Recognition of the pyocin activator PrtN by an antibody Fv

The starting design was an antibody Fv modelled against a largely helical surface of the pyocin activator protein PrtN, from Gammaproteobacteria. All structures and changes in binding described here were computed, and none was measured. Residues are numbered sequentially along each chain.

Target sequence: MAAPGTAGGGGFGTFWMLFGQFGATLTVEQLRDAFFPSSTMKTMANKHSAGLLPPRVGEVYDTRDVADWWDEQRKARAS

Starting design: VH: EVQLVESGAEVKKPGSSVKVSCKASGGSTKDIVISWVRQAPGQGLEWMGRIDPAEGLTRYAQKFQGRVTITADESTSTAYMELSSLRSEDTAVYYCARDEIINGKLVPAYWGQGTTVTVSS VL: QSALTQPASVSGSLGQSVTISCTGTSSDVRGLEFVSWYQQHPGKAPNLMIYDTNRASGVSNRFSGSKSGNTASLTISGLQAEDEADYYCSSIGEGLAIVFGGGTKLTVL

This is the structural model for those sequences.
Amino acid sequence: MAAPGTAGGGGFGTFWMLFGQFGATLTVEQLRDAFFPSSTMKTMANKHSAGLLPPRVGEVYDTRDVADWWDEQRKARAS
Amino acid sequence: EVQLVESGAEVKKPGSSVKVSCKASGGSTKDIVISWVRQAPGQGLEWMGRIDPAEGLTRYAQKFQGRVTITADESTSTAYMELSSLRSEDTAVYYCARDEIINGKLVPAYWGQGTTVTVSS
Amino acid sequence: QSALTQPASVSGSLGQSVTISCTGTSSDVRGLEFVSWYQQHPGKAPNLMIYDTNRASGVSNRFSGSKSGNTASLTISGLQAEDEADYYCSSIGEGLAIVFGGGTKLTVL
């Protein structure tokens, strides 16, 4: 399966790829593995503090929110 | 010592776009976050958005969503802010700032000298 | 317009003390958990003075920050002519946006 970070701007495709891989939620470690594989967990905590990650529900990420977040990040880029 | 040097002043016509650069040097190379803040003449400071140059992740203030694009070139340690569909109200000094994370909170700690953008017909 | 309210201006005489307030006025501000203060002289970039209650490096001990409830305060003692500047508070708002107060012009008499 191509990493979600390399999947193009398919819109609704992002959710189904993530749901197939992780189900309804992702842990921060799963989010890191999917999108930021070279980041340490401290770096992930810093990204969270900077408001650069998807919204968190308790200790997990809702897969729908992750997909929406990633699609927004892709739209915001100038490439 | 952290230093941020911005590109030179710009004069633009309404409806055009401007792209301001911000070259960073010094300080830690880990977990860099750059914010953009503007200040219209005689007015206060207004945060526009931020970028993590290592990953290209951005966050925009809602007011500027759709008009601002923040990018970075990690190889040159340079961040860019592009504001489109310029209006006279966009006349301002545009600052870049390096955010530090202290106790889990962002603090714009080091600032560039500012770039004056004038939008005039 | 800002979720952080500051007085538009304050004044004080040389050698005296002045306090500038910063009050959270909406749900967009996370209860002033962490407030920073900036000094800005005309034509210059803002300069970080206080982060939470700590002075930034090189900042005179005449500057102090405090907070109580939904209000943060910057106190400047022993006022000097060079303290005449604009002062901004800043905190974290909704979506981890950076929010600035409207600014306070300090006049040294």

The heavy chain supplied most of the interface, chiefly through CDR-H2. Heavy-chain Arg50 and Arg59 hydrogen-bonded to the backbone of target Ala50 and Gly51, respectively, and heavy-chain Asp52 formed a salt bridge with target Lys47. Heavy-chain Leu57 lay against target Phe36, Leu52, Trp69 and Gln73, flanked by contacts from heavy-chain Glu55 and Thr58. From the other loops, heavy-chain Asp31, Ile101 and Leu106 and light-chain Leu96 met the target between Thr43 and Gly51. Each variant was made from, and compared with, the best design so far, called the working design.

Introducing heavy-chain Ala54Asp + Leu106Ile gave an improvement in predicted binding. Position 54, in CDR-H2, had no lasting contact with the target as either alanine or aspartate. In CDR-H3, isoleucine rested on target Ala50 as leucine had, offering a differently branched hydrocarbon to the same small nonpolar residue. The contacts did not explain the gain, and neither substitution could be credited alone. Both entered the working design.

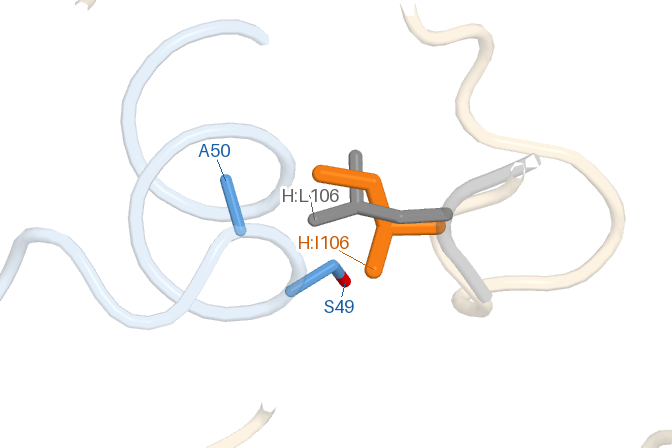
Heavy-chain Leu106Ile beside target Ser49 and Ala50, with the old side chain in gray, the new one in orange and target residues in blue. These views use one predicted model apiece and draw its polar contacts as dashes; the text follows the consensus of the predictions, so the two can differ.

Summed up briefly, the prediction for heavy-chain Glu55Ile was far worse. The glutamate had lain against target Phe36 and Lys47 while its backbone hydrogen-bonded to target Arg77. The variant could not be placed reliably on the target, so its contacts were unknown, but removing a negative charge beside a lysine was a plausible cost.

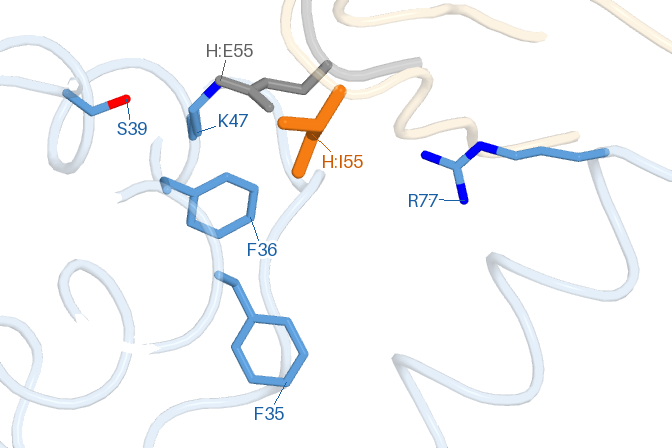
Heavy-chain Glu55Ile, laid onto the working design's pose, near target Phe36, Lys47 and Arg77.

For the heavy-chain Glu55Trp variant, modelled binding deteriorated sharply. No dependable arrangement of the complex emerged. Tryptophan might in principle have paired with the ring of target Phe36, but it was bulky and uncharged, and presumably a poor substitute for a flexible acid next to target Lys47. Glutamate stayed.

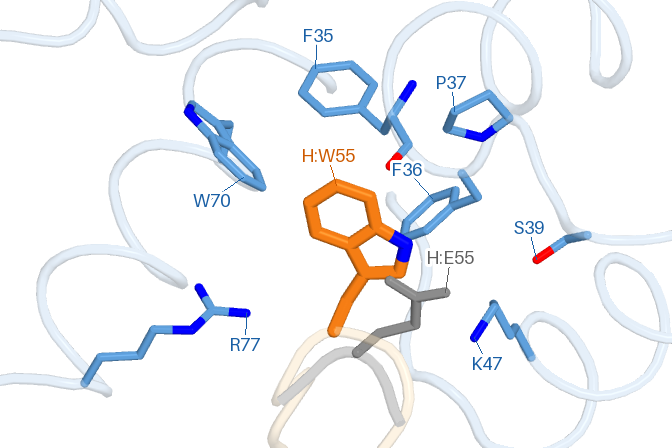
Heavy-chain Glu55Trp, superimposed on the working design's pose, among target Phe36, Lys47, Trp70 and Arg77.

Incorporating light-chain Glu33Asp left predicted affinity about the same. This CDR-L1 position made no persistent contact with the target before or after, so shortening the side chain while keeping its charge apparently disturbed little. The substitution was not carried forward.

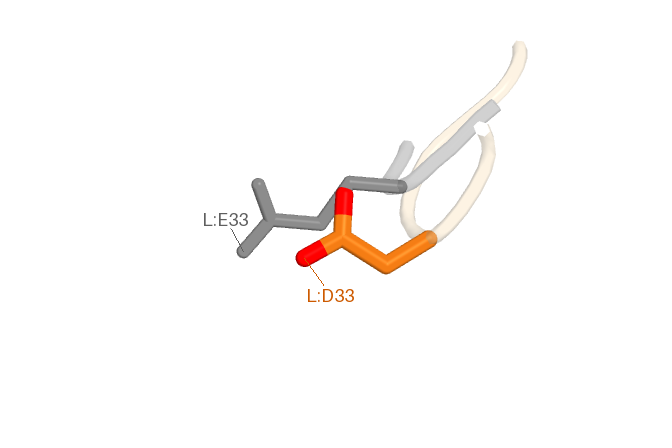
Light-chain Glu33Asp, with no target residue near enough to be drawn.

Introducing heavy-chain Arg50Leu brought a large decline in computed binding. Arginine had both hydrogen-bonded to the backbone of target Ala50 and pressed against target Ala50 and Leu52. Leucine, whose side chain cannot donate a hydrogen bond, kept only the Leu52 contact. Heavy-chain Arg59 picked up a bond to the backbone of target Ala50, evidently without making up the loss, and light-chain Leu96 parted from target Ser49 and Ala50. The working design kept its arginine.

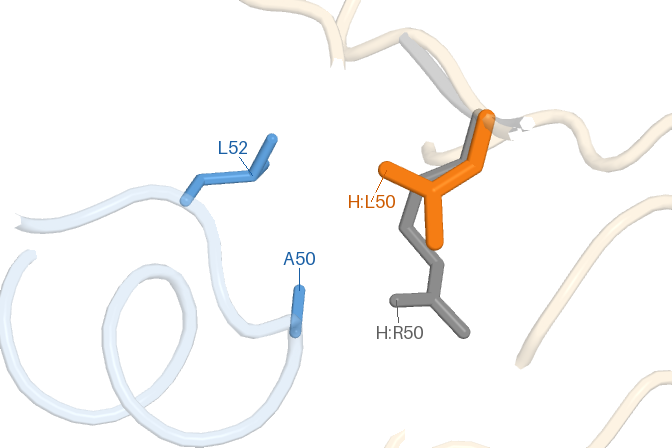
Heavy-chain Arg50Leu beside target Ala50 and Leu52.

In short, heavy-chain Thr58Glu was predicted to be much worse. Threonine had hydrogen-bonded to target Gln73 through its backbone, and the variant had no trustworthy placement. Because glutamate offers the same backbone groups, that contact alone did not explain the result. The added length or charge may have been hard to accommodate, and the variant was set aside.

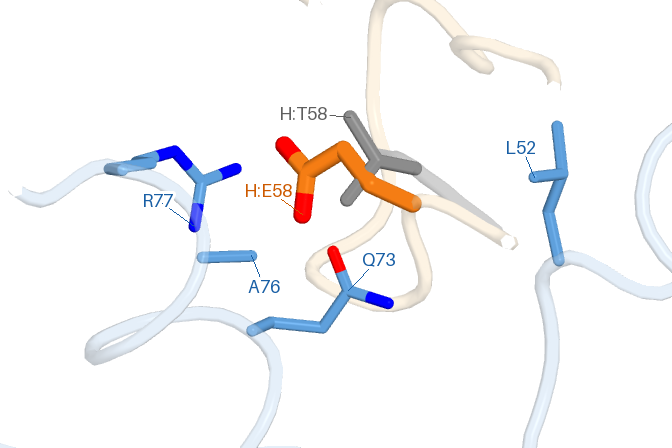
Heavy-chain Thr58Glu, laid onto the working design's pose, near target Leu52, Gln73, Ala76 and Arg77.

For the heavy-chain Arg50Ser + Thr58Val variant, binding was expected to deteriorate. Valine preserved the backbone bond to target Gln73, but serine lost the hold on target Ala50 and only grazed target Leu52. Heavy-chain Arg59 moved its hydrogen bond from the backbone of target Gly51 to that of Ala50 and settled against target Leu52. Heavy-chain Asp31 also lost its packing with target Thr43, as did light-chain Leu96 with target Ser49. The missing arginine seemed the likelier cause, although the two substitutions were not separated. Neither was kept.

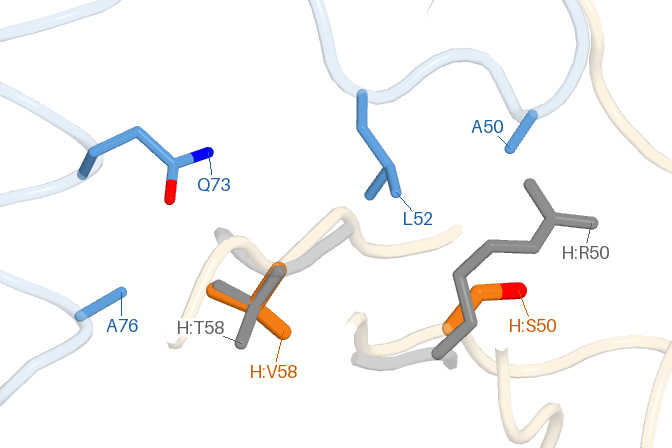
Heavy-chain Arg50Ser + Thr58Val with target Ala50, Leu52, Gln73 and Ala76.

Incorporating heavy-chain Arg50Asp + Gly56Asp greatly reduced predicted affinity. In the working design, the arginine had engaged target Ala50 and Leu52, and the glycine backbone had hydrogen-bonded to target Arg77. The variant gave no reliable complex and was dropped. Aspartate could supply neither the reach nor the hydrogen-bond donors of arginine, and it lacked the backbone freedom of glycine, so either substitution could have contributed.

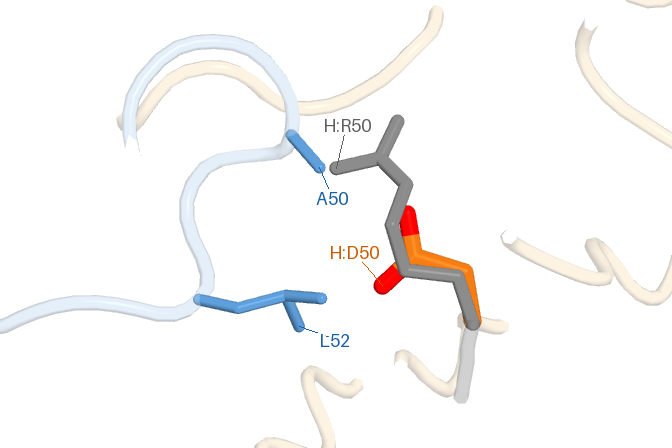
Heavy-chain Arg50Asp, superimposed on the working design's pose, beside target Ala50 and Leu52.

Introducing heavy-chain Gly56Gln produced a decline in modelled binding. Glutamine leaned on target Arg77, but the backbone hydrogen bond that glycine had made to that residue disappeared. Glycine can adopt turn conformations that strain other residues, and it may have been needed to point this part of the CDR-H2 backbone toward the target. It remained in the working design.

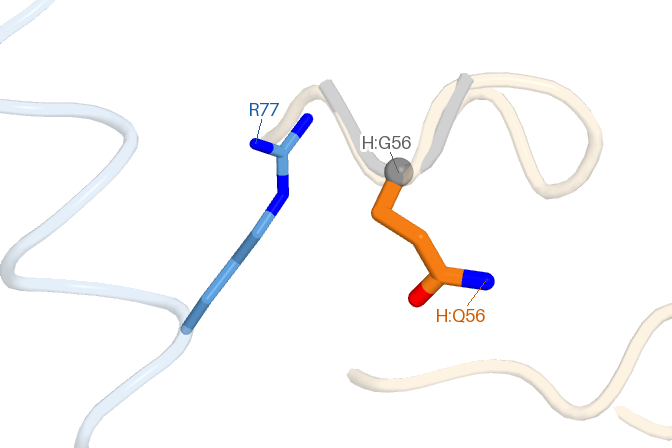
Heavy-chain Gly56Gln next to target Arg77.

The computed verdict on heavy-chain Arg50Met + Ile101Tyr was, simply, far worse. The isoleucine, in CDR-H3, had rested against target Asn46 and Ser49, and the variant's position on the target was too uncertain to assign new contacts. Methionine kept a long, flexible chain but lacked the group with which arginine had bonded to target Ala50. That loss might have sufficed, so the effect of the larger tyrosine remained unknown. The pair was not adopted.

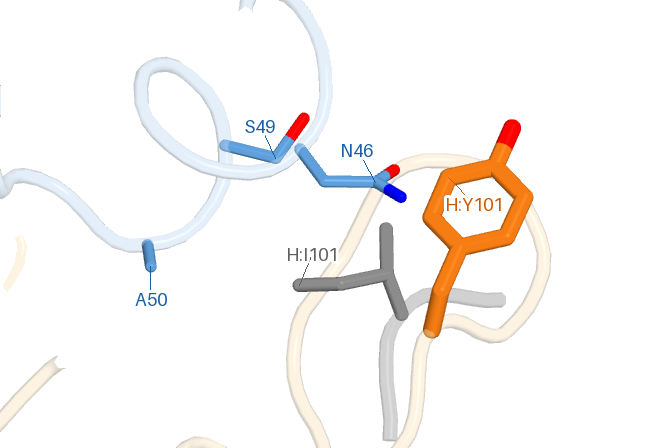
Heavy-chain Ile101Tyr, laid onto the working design's pose, near target Asn46, Ser49 and Ala50.

For the heavy-chain Arg50Met + Gly104Leu variant, predicted binding fell steeply. The glycine, in CDR-H3, had made a backbone hydrogen bond to target Ser49, and again no credible placement was found for the variant. The methionine shared with the preceding pair cast suspicion on the loss of arginine, though it did not clear the leucine. The working design stood.

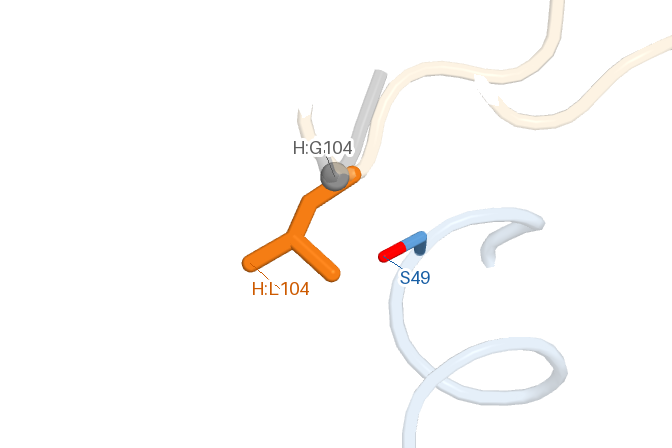
Heavy-chain Gly104Leu, superimposed on the working design's pose, beside target Ser49.

Incorporating light-chain Leu96Ala boosted predicted affinity. In the working design, this CDR-L3 leucine had spread across target Ser49, Ala50 and Gly51, whereas alanine touched only Ala50. The reduced contact did not itself explain the gain. One possibility was that these small target residues offered no pocket deep enough for leucine, so that a methyl group fitted more comfortably. The substitution joined the working design.

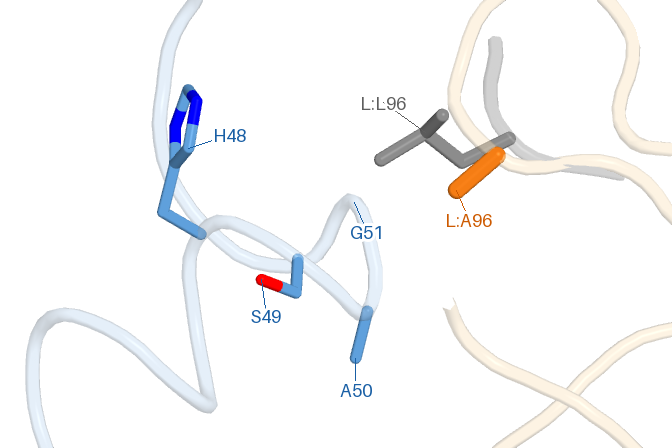
Light-chain Leu96Ala with target His48, Ser49, Ala50 and Gly51.

Introducing heavy-chain Val33Ile gave no appreciable shift in computed binding. The CDR-H1 valine had just brushed target Ala50, and isoleucine brushed both Ala50 and Asn46 of the target. The extra carbon apparently extended the reach without creating a snug fit, and valine was retained.

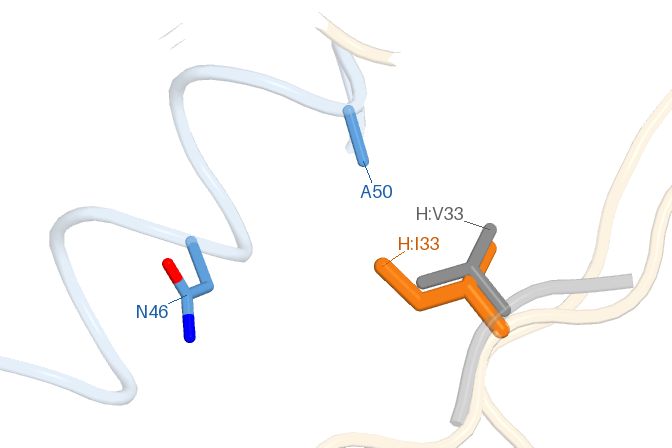
Heavy-chain Val33Ile near target Asn46 and Ala50.

In a word, the prediction for heavy-chain Glu55Tyr was worse. In the working design as it then stood, glutamate formed a salt bridge with target Lys47 as well as lying against it. Tyrosine gave up both interactions, but kept the contact with target Phe36 and the backbone bond to target Arg77. It also reached target Pro37 and hydrogen-bonded to the side chain and backbone of target Ser38. Heavy-chain Asp54 took up a salt bridge with target Lys47, while heavy-chain Asp31 lost its packing against target Asn46. The new interactions may explain why tyrosine cost less than isoleucine or tryptophan had, but glutamate was still preferred.

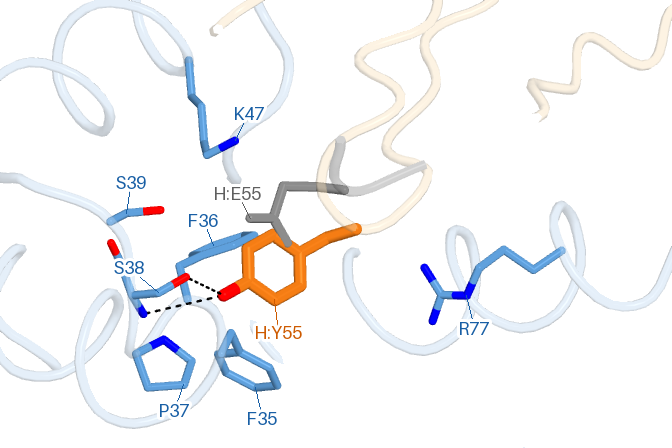
Heavy-chain Glu55Tyr among target Phe36, Pro37, Ser38, Lys47 and Arg77.

For the heavy-chain Asp31Gln + Glu55Leu variant, binding was predicted to deteriorate severely. The CDR-H1 aspartate had nestled against target Thr43 and Asn46 and hydrogen-bonded to both, while the glutamate had paired with target Lys47. The variant could not be positioned with any certainty and was discarded. Its result agreed with the other replacements of heavy-chain Glu55, leaving the share due to glutamine unresolved.

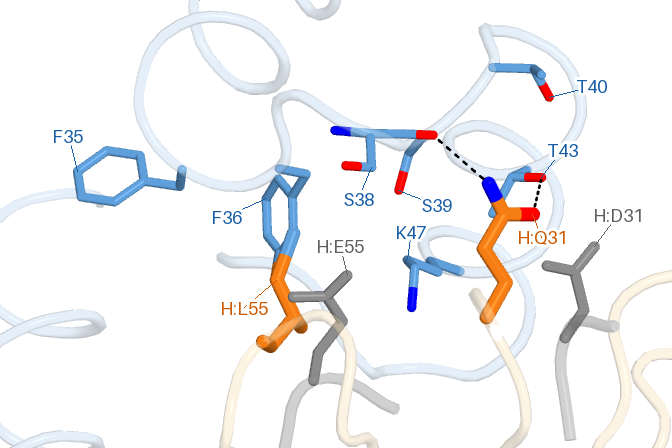
Heavy-chain Asp31Gln + Glu55Leu with target residues including Phe36, Thr43 and Lys47.

Incorporating heavy-chain Asp31Asn + Asp52Tyr lowered expected affinity by a wide margin. The variant yielded no dependable model of the complex. Asparagine could in principle still have hydrogen-bonded to target Thr43 and Asn46, whereas the bulky, neutral tyrosine could not reproduce the salt bridge from heavy-chain Asp52 to target Lys47. Chemistry therefore made tyrosine the stronger suspect, although no variant isolated it. Both aspartates stayed.

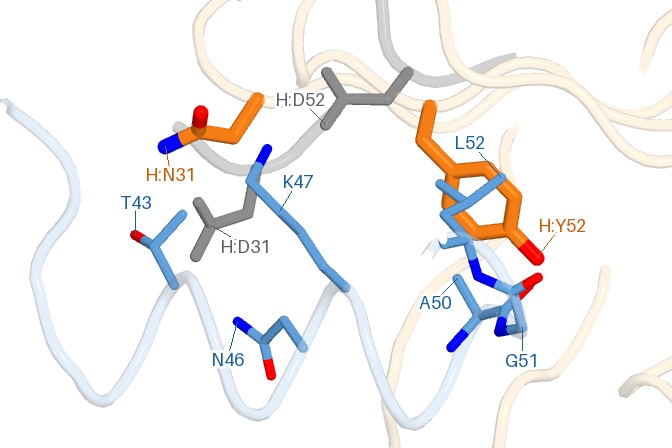
Heavy-chain Asp31Asn + Asp52Tyr, laid onto the working design's pose, near target Thr43, Asn46, Lys47 and Leu52.

Introducing heavy-chain Arg50Asn led to a large drop in predicted binding. Asparagine kept a hydrogen bond to the backbone of target Ala50 but no longer lay against target Ala50 or Leu52. Light-chain Ala96 also lost touch with target Ala50, while heavy-chain Arg59 gained packing with target Gly51. Leucine had retained some packing without the bond, and asparagine retained the bond without the packing, which suggested that arginine was favored because it provided both. It was kept.

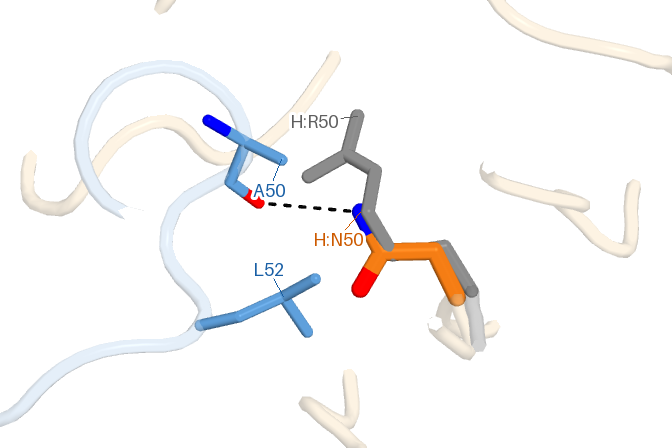
Heavy-chain Arg50Asn beside target Ala50 and Leu52.

Put in one word, the modelled effect of heavy-chain Gly104Lys was neutral. The backbone hydrogen bond to target Ser49 survived, and the lysine side chain added no contact. Elsewhere, heavy-chain Glu55 lost its packing against target Lys47, though not its salt bridge. This CDR-H3 position thus appeared to have room for a long, flexible side chain without benefiting from it, and the substitution was not carried forward.

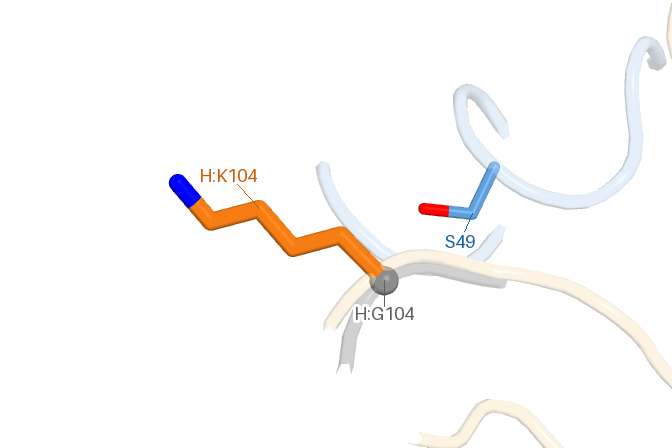
Heavy-chain Gly104Lys next to target Ser49.

The best design of the series combined heavy-chain Ala54Asp + Leu106Ile with light-chain Leu96Ala. It was predicted to bind far better than the starting design, and its interface was modelled with moderate confidence.

Final design: VH: EVQLVESGAEVKKPGSSVKVSCKASGGSTKDIVISWVRQAPGQGLEWMGRIDPDEGLTRYAQKFQGRVTITADESTSTAYMELSSLRSEDTAVYYCARDEIINGKIVPAYWGQGTTVTVSS VL: QSALTQPASVSGSLGQSVTISCTGTSSDVRGLEFVSWYQQHPGKAPNLMIYDTNRASGVSNRFSGSKSGNTASLTISGLQAEDEADYYCSSIGEGAAIVFGGGTKLTVL

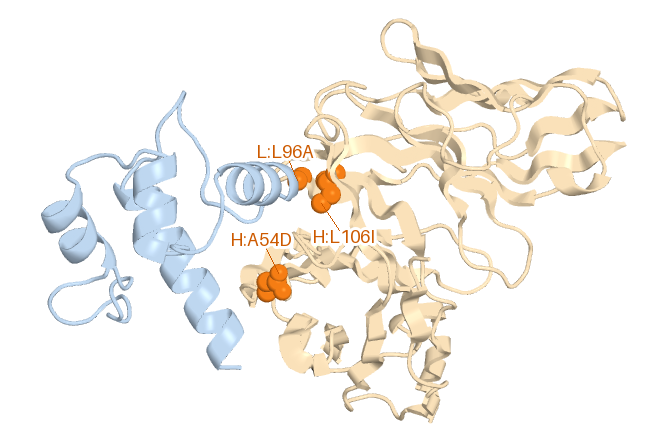
The whole final complex, with the target in pale blue, the binder in pale orange and the side chains that differ from the start as orange spheres.

Against this face of PrtN, the predictions favored an interface carried by CDR-H2. They called for arginine at heavy-chain position 50, able to bond to the backbone of target Ala50 while covering target Ala50 and Leu52, and for glutamate at heavy-chain position 55, beside target Phe36 and Lys47. Glycine was preferred at heavy-chain position 56, where the backbone met target Arg77. Heavy-chain Asp52 supplied another acid for target Lys47, heavy-chain Asp31 a short polar partner for target Thr43 and Asn46, and heavy-chain Ile101 a nonpolar surface for target Asn46 and Ser49, although these were varied only alongside other positions. The broad packing of heavy-chain Leu57 and the hydrogen bond from heavy-chain Arg59 were never tested by substitution.

Around target Ala50, the predictions favored a small side chain at light-chain position 96, while isoleucine at heavy-chain position 106 was supported only together with aspartate at heavy-chain position 54. The changes to avoid all lay in the heavy chain: shortening Arg50 or removing its charge, exchanging Glu55 for an aliphatic or aromatic residue, adding a side chain at Gly56, and placing glutamate at position 58. Additional contact alone was a poor guide to predicted binding, especially when it came at the expense of an existing salt bridge or backbone hydrogen bond.